Modelled side-chain swaps in a nanobody against an Acetobacterium universal stress protein

The surface that the nanobody covered on this universal stress protein from Acetobacterium was made of helices, strands and neighbouring loops. The helices presented many acidic side chains, mixed with leucine and lysine, while the strands offered a hydrophobic patch of isoleucine, valine and alanine.

The target sequence: MKKILVPVDGSEISLKGADKAVELAKKFESEVTFLSVIETKPLFYGTGVIPTNSLELIKQIEDNQSEEFEKLLGSLLEKYKSSGLVLKKKVIAGAVDAEIEEFAKEEYFDLIVMGKRGMSAAKRFFVGSNTRKIIEIAPCSVLVVKD

The starting nanobody: QVQLVESGGGLVQAGGSLRLSCAASGRGFSIYVMGWFRQAPGKEREIVGAIYWDGGPTYYADSVRGRVTISRDYAQNTVYLQMNSLKPEDTAVYYCAALVRDRSSSGLTERFYEYWGQGTQVTVSS

The predicted pose of the binder on its target:
């Protein structure tokens, strides 16, 4: 167990996933990477014409989300800095499931630790759609943290 | 891998014009967005504008709107930044950057740009 990936979206359960991942990493002396994915809608269809003022709004939204996730991940690095672990953070843009799968494969992660649900899932008893998809496609073992 | 080389920087008088070029080279890449960024002394780097390679809109920051034009040459894999009515506050190092991933981001957020040129100095004298 050398590398643990922790997708974080700010939900309470994703933060519990971070705690669990650090707990495991201490036992195995693993490095931990906290990953947040900014999910942007497909606003560009190759040939579409989009008004210029729409681009400024899109940029503001994406910049704000990026800053918010950087602050969140920075706070996690600070929270665990006395752990003695190698801790990393990354913010990327894309489809949540695809980006997590690709990043875990490309960077050779051994374990993904994620919450049962994300920010958008309201029903407590159901596995979130992103979590369900990652269990199916992940290139490595997945640990799902429950509330 | 993509390499980006800017050229065309220099000294110009206020009210003047300057055209910057950014040539992209390398193997196995498909450009999604090319962006122009600038960093004035003591300031954070900021986007000047961006162009989507396969058609689509061109973005310009408010600070330069109406004074700059971004264009591209498909045959040369080159992007140009035409700057007119230059002001002393336009003095900065200008960077070309490229995003070669699919359309997962807007292409307007600096941190997602993957490849960067070395920068070219533009100095506007009063």
């Amino acid at each position: 167990m050398k590398k643990i990936l922790v997708p974080v979206d700010g939900s309470e359960i994703s933060l519990k996933g971070a705690d669990k991942a650090v707990e495991l990493a201490k036992k195995f002396e693993s490095e931990v990477t906290f990953l947040s994915v900014i999910e942007t809608k497909p606003l560009f269809y190759g040939t579409g014409v989009i008004p210029t003022n729409s681009l400024e709004l899109i940029k503001q939204i994406e910049d704000n989300q990026s800053e918010e996730f950087e602050k969140l991940l920075g706070s996690l690095l600070e929270k665990y800095k006395s752990s003695g672990l190698v801790l990393k953070k990354k913010v990327i843009a894309g489809a949540v499931d695809a980006e997590i799968e690709e990043f875990a494969k490309e960077e050779y992660f051994d374990l993904i630790v994620m919450g049962k649900r994300g920010m958008s899932a309201a029903k407590r008893f159901f596995v979130g759609s992103n979590t369900r998809k990652i269990i199916e496609i992940a290139p490595c073992s997945v640990l799902v943290v429950k509330d | 891998q993509v390499q980006l080389v800017e050229s065309g920087g220099g000294l110009v008088q206020a009210g003047g014009s300057l055209r910057l070029s950014c040539a992209a080279s390398g193997r196995g890449f498909s450009i999604y967005v090319m962006g122009w960024f600038r960093q004035a002394p003591g300031k954070e780097r900021e986007i000047v504008g961006a162009i989507y390679w396969d058609g689509g809109p061109t973005y310009y920051a408010d600070s330069v709107r109406g004074r700059v034009t971004i264009s591209r040459d498909y045959a040369q894999n080159t992007v140009y930044l035409q700057m007119n009515s230059l002001k002393p506050e336009d003095t900065a190092v200008y960077y070309c950057a490229a995003l070669v991933r699919d359309r997962s981001s807007s292409g307007l957020t600096e941190r997602f740009y993957e490849y960067w040129g070395q920068g070219t100095q533009v100095t506007v004298s009063s």

All structures were predicted, and every change in binding was computed from them rather than measured. Residues are numbered sequentially along each chain, without an antibody numbering scheme. Each mutant was made from, and compared with, the best design so far, called the reference.

At the start, the binder's CDR3 made most of the contacts. Its Phe112 lay on the hydrophobic patch, Ser106 and Thr109 hydrogen-bonded to target Glu62, and Arg101 and Arg111 formed salt bridges with target Glu102 and Glu70, respectively. CDR2 rested against target Phe44 and Leu55.

The first mutant combined Pro57Phe and Thr58Trp in CDR2, and predicted affinity decreased. Pro57 had rested on target Leu55, while Thr58 had only grazed target Thr52 and Leu55. The mutant could not be placed reliably, so its contacts were unknown. Two large aromatic groups may have been too bulky here, although neither was tested alone.

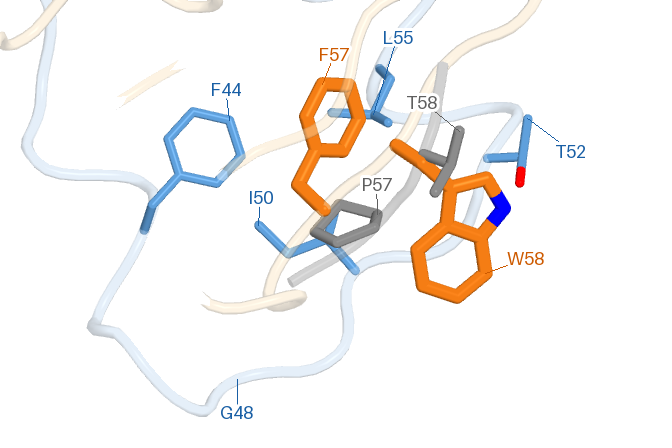
Pro57Phe and Thr58Trp laid onto the reference pose near target Thr52 and Leu55, with old side chains in gray, new ones in orange and target residues in blue. Throughout, dashed lines are the polar contacts of just the one model drawn; the text goes by what most predictions agree on, which may be fewer bonds.

Tyr32Ile in CDR1, together with Arg103Lys in CDR3, was expected to reduce affinity. Tyr32 had merely brushed target Phe44, and Arg103 had no consistent partner. With no dependable model of the mutant complex, these sparse contacts did not explain the loss.

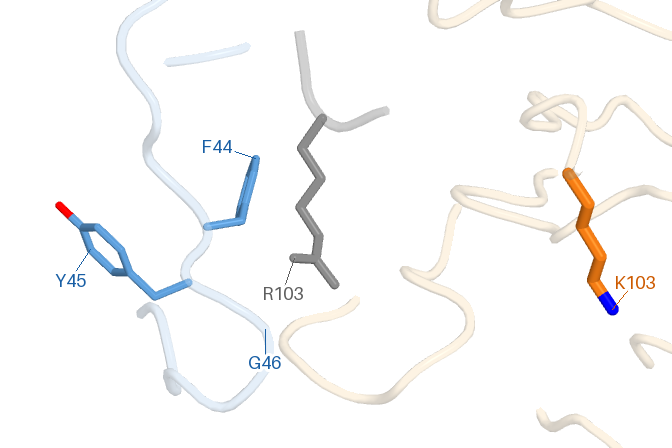
Arg103Lys overlaid on the reference pose, with target Phe44, Tyr45 and Gly46.

Pairing Gly55Thr in CDR2 with Ser106Leu in CDR3 lowered predicted affinity. Gly55 had made only glancing contact with target Gly46, but Ser106 had hydrogen-bonded to target Glu62 through both backbone and side chain. Leucine has no hydroxyl to offer a carboxylate, which was a plausible cause, though the mutant's placement was uncertain and the swaps came together.

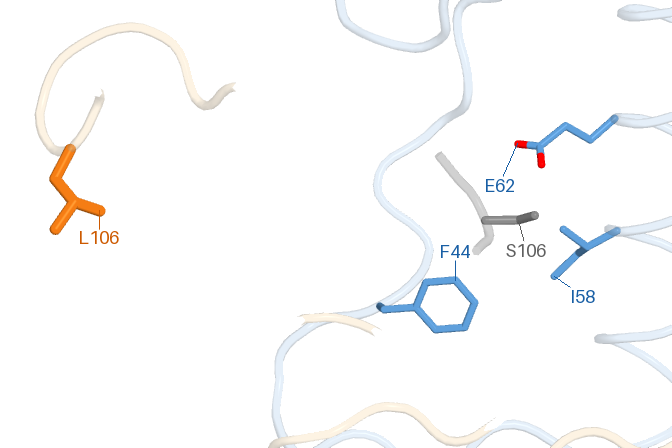
Ser106Leu overlaid on the reference pose, with target Phe44, Ile58 and Glu62.

With Asp102Gly and Ser104Gln, both in CDR3, predicted affinity increased. Asp102 had lacked a stable contact, whereas Gly102 made a backbone hydrogen bond to target Glu99. Position 104 kept its backbone bond to target Thr40 and traded contact with target Gly94 for Phe44. The nanobody also shifted: its Arg101 settled against target Ile92 and Phe103, near the like charge of Lys90, while its framework Ile47 left target Lys59 and its Tyr59 left target Glu56 and Lys59. Removing a carboxylate beside an acidic helix may have helped, but the two effects could not be separated. This mutant became the reference.

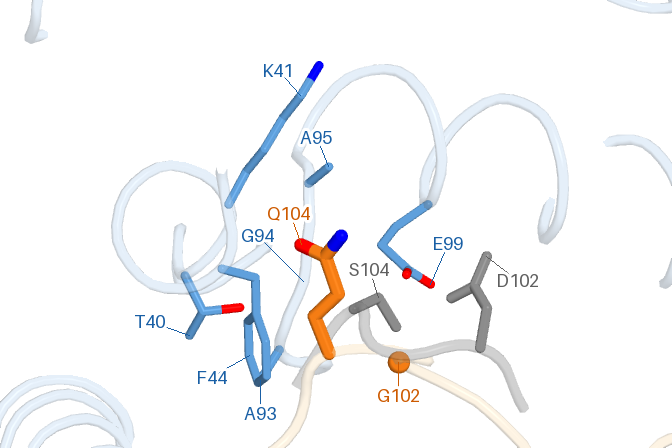
Asp102Gly and Ser104Gln, with target residues including Thr40, Phe44, Gly94 and Glu99.

Glu114Asp, in CDR3, was expected to reduce affinity. Glu114 had formed a salt bridge with target Lys90. Aspartate keeps the charge but is one methylene shorter, so it may have reached the lysine less easily in this particular design. No reliable structure emerged to check that idea.

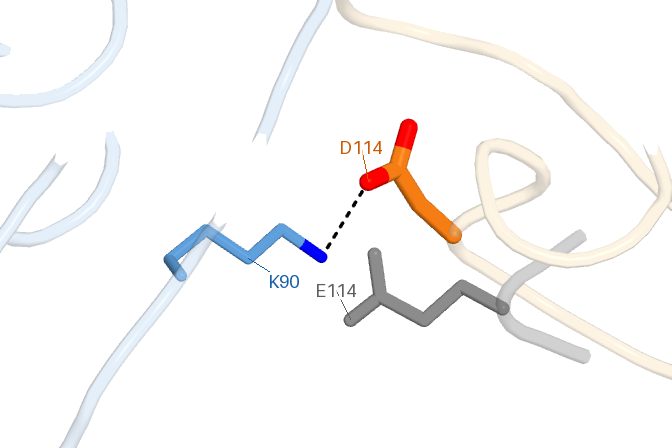
Glu114Asp beside target Lys90.

The CDR2 swap Tyr52Leu brought a large decrease in predicted affinity. Tyr52 had touched target Phe44 and Leu55 only lightly in the reference, and the mutant had no well-defined binding mode. Such slight contacts did not account for so large a loss; perhaps the ring also supported the binder's own loops.

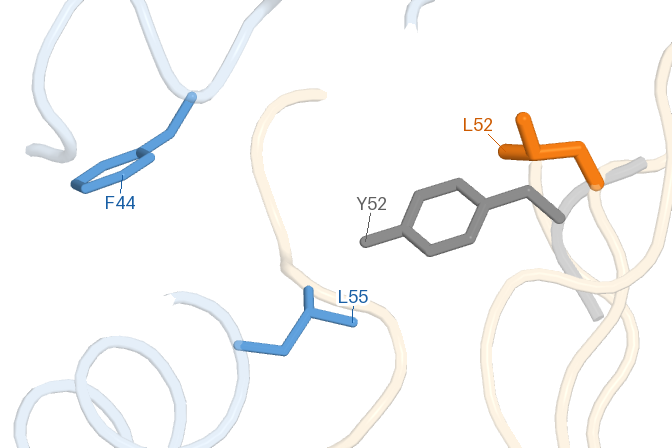
Tyr52Leu with target Phe44 and Leu55.

Predicted affinity decreased with Gly102Leu in CDR3. The glycine backbone had bonded to target Glu99, and a bulky side chain might have hindered that approach or the loop shape behind it. The mutant's own position on the target remained unresolved.

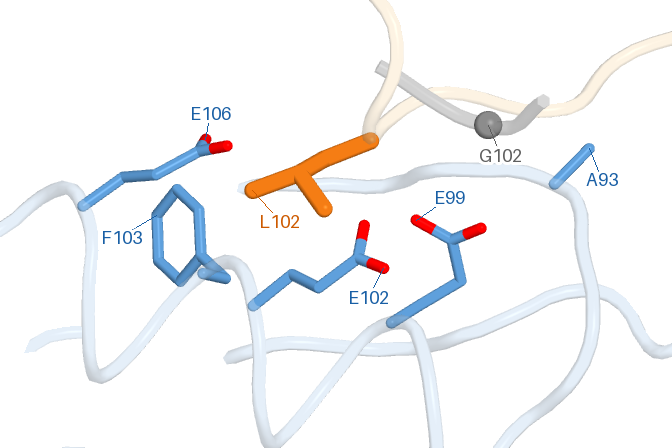
Gly102Leu overlaid on the reference pose, with target Ala93, Glu99, Glu102, Phe103 and Glu106.

The CDR3 pair Arg101Lys and Phe112Lys was expected to reduce affinity greatly. Arg101 had lain against target Ile92 and Phe103 and formed salt bridges with target Glu106 and Glu107. Phe112 had nestled among target Ile38, Glu62, Val91, Ile92 and Ala93. No trustworthy complex was obtained. Lysine at 101 kept the charge but lost the broad guanidinium group, and lysine at 112 would have brought a charge to a mostly hydrophobic patch. Either could have been costly.

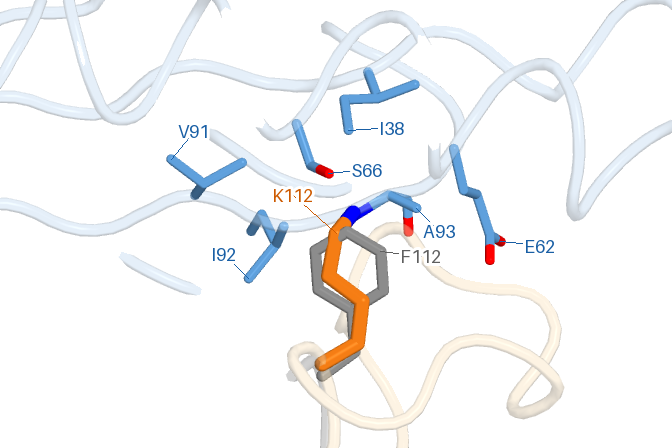
Phe112Lys overlaid on the reference pose, with target residues including Ile38, Glu62, Val91 and Ile92.

Pro57Met, in CDR2, was expected to enhance affinity. The proline had by then been lying against target Ile50, and methionine contacted target Leu55 instead. A flexible hydrophobic chain probably fitted this surface more readily than proline, or than the aromatic pair tried at 57 and 58. Met57 was carried forward.

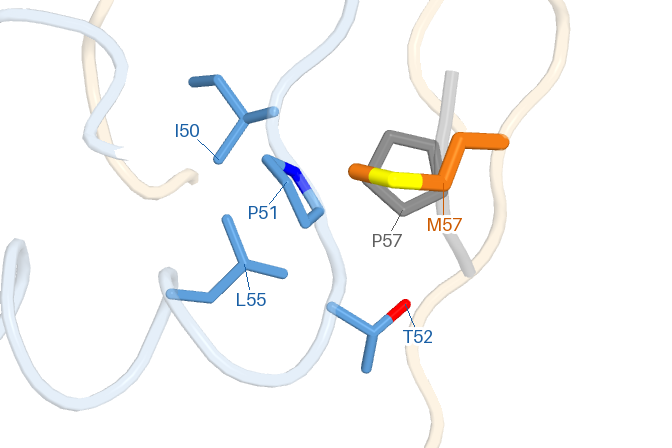
Pro57Met with target Ile50, Pro51, Thr52 and Leu55.

Next came Gln104Gly in CDR3, and predicted affinity increased. The backbone bond to target Thr40 survived, and both Gly104 and its neighbour Arg103 gained main-chain hydrogen bonds with the backbone of target Ala93. In exchange, binder Arg101 lost contact with target Ile92, and binder Phe112 with target Ala93. Removing the side chain seemed to let the loop lie closer along the strand. Gly104 joined the reference.

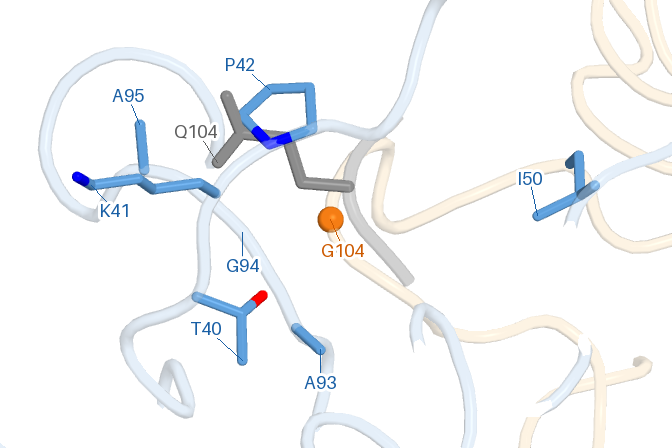
Gln104Gly with target residues including Thr40, Ala93 and Gly94.

Glu110Asp, also in CDR3, left predicted affinity essentially unchanged. Neither side chain engaged the target consistently, so length presumably mattered little. Binder Tyr52 picked up a contact with target Phe44 to no evident benefit, and the reference kept Glu110.

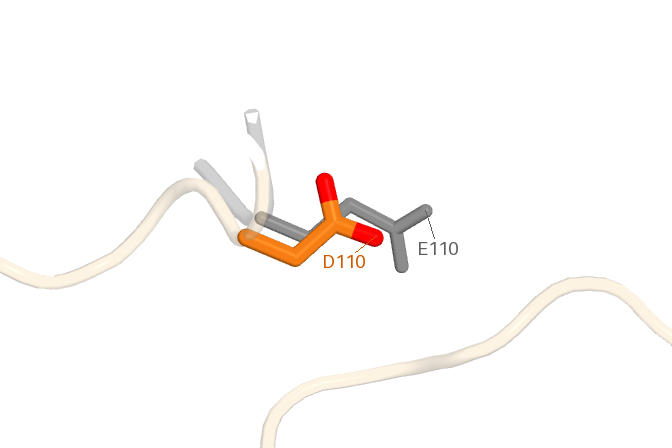
Glu110Asp, with no target residue near enough to be drawn.

For Gly102Ser, predicted affinity decreased. In place of glycine's backbone bond to target Glu99, serine touched target Ile92 and Ala93 and hydrogen-bonded to the Ala93 backbone. Binder Arg111 and Phe112 gained packing against target Glu70 and Ala93, respectively, but binder Glu114 lost its salt bridge with target Lys90. The added contacts apparently did not repay the lost ones. As with leucine, a side chain here seemed to disturb the way the loop sat, and Gly102 stayed.

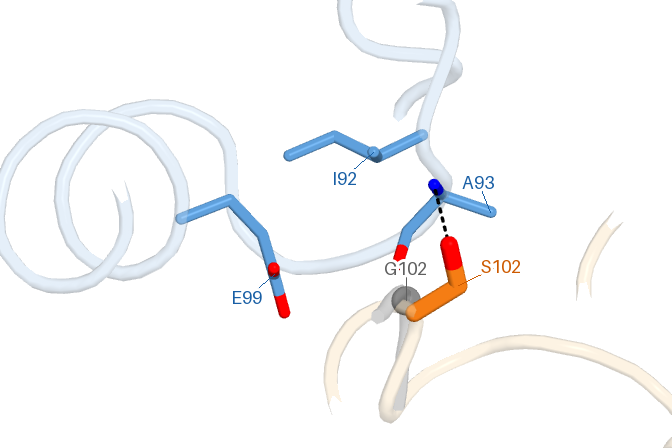
Gly102Ser with target Ile92, Ala93 and Glu99.

Combining Gly55Thr and Glu114Asp was expected to enhance affinity. Gly55 had no regular partner, whereas Thr55 leaned against target Val49, a reasonable match for its methyl group. Asp114 kept the salt bridge with target Lys90, so the shorter acid could reach in this setting, and binder Arg111 gained packing against target Glu70. Both swaps had appeared in unfavorable mutants, Gly55Thr alongside Ser106Leu and Glu114Asp alone. The valine contact was a tempting explanation, but the reference had since changed, and neither swap could be given sole credit. Both were kept.

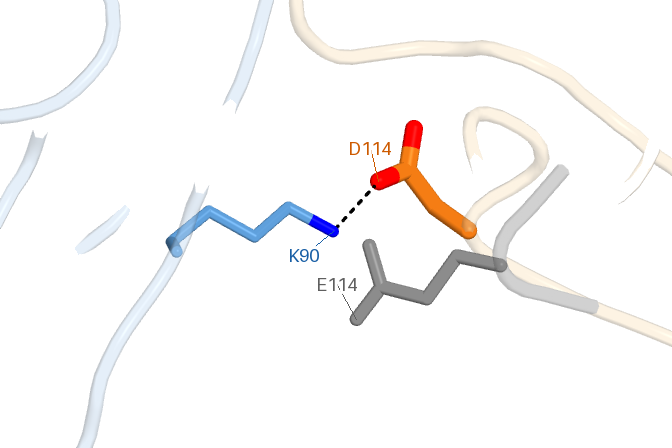
Glu114Asp, one swap of the pair, beside target Lys90.

With Ser106Asn in CDR3, predicted affinity decreased sharply. Ser106 had been tucked against target Leu55, Ile58 and Lys59 while bonding to Glu62 through backbone and hydroxyl. The mutant could not be positioned with confidence. Asparagine can form hydrogen bonds but, like the leucine tried earlier, is larger than serine, which suggested that space was tight.

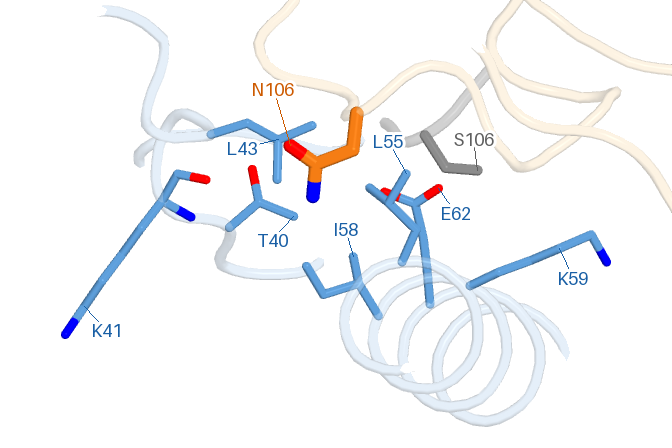
Ser106Asn with target residues including Leu55, Ile58, Lys59 and Glu62.

Tyr52Phe, in CDR2, was expected to leave affinity about the same. Both rings rested against target Leu55, and binder Met57 gained a contact with target Val49. Set beside the large loss with leucine, this implied that the aromatic ring mattered and the hydroxyl was dispensable. The reference retained Tyr52.

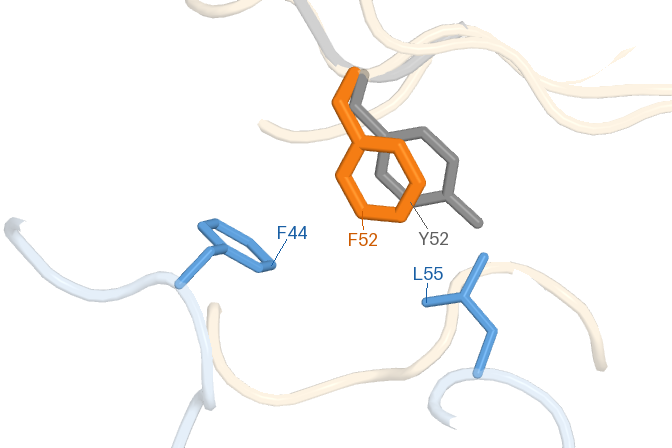
Tyr52Phe with target Phe44 and Leu55.

The best design overall differed from the start by Gly55Thr, Pro57Met, Asp102Gly, Ser104Gly and Glu114Asp. Its predicted affinity was far higher, and its interface was modelled with confidence.

Its sequence: QVQLVESGGGLVQAGGSLRLSCAASGRGFSIYVMGWFRQAPGKEREIVGAIYWDTGMTYYADSVRGRVTISRDYAQNTVYLQMNSLKPEDTAVYYCAALVRGRGSSGLTERFYDYWGQGTQVTVSS

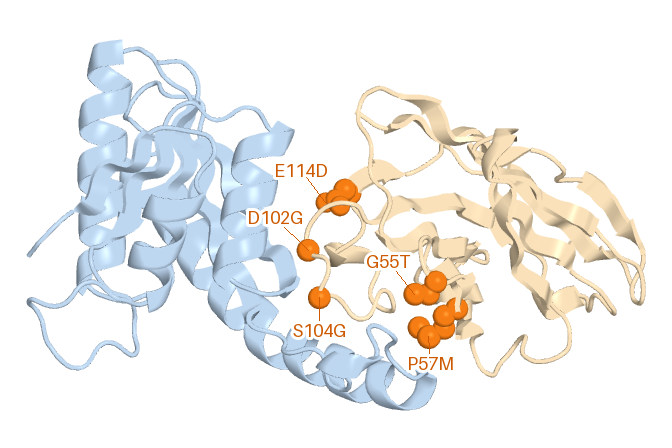
The whole final complex, with the target in pale blue, the binder in pale orange and the side chains that differ from the start as orange spheres.

Against this target, the predictions favored an interface carried by CDR3. In the best design, aromatic Phe112 covered target Ile38, Val91 and Ile92, with complementary charges around it: binder Arg101 met target Glu106 and Glu107, Arg103 met target Glu102, Arg111 met target Glu70, and an acid at 114 met target Lys90. Glycines at binder positions 102 and 104 suited a stretch of backbone that bonded to target Thr40, Ala93 and Glu99. Small hydroxyl residues served the acidic helix, with binder Ser105 and Ser106 bonding to target Glu62 and Thr109 to target Asp63, while binder Leu108 covered target Leu55 and Lys59. In CDR2, the favored arrangement had an aromatic ring at 52 joining Tyr59 against target Leu55, a flexible methionine at 57, and threonine at 55 beside target Val49. The predictions argued against adding a side chain at binder position 102, enlarging Ser106, removing the ring at 52, placing bulky aromatics at both 57 and 58, or replacing Arg101 and Phe112 together with lysines.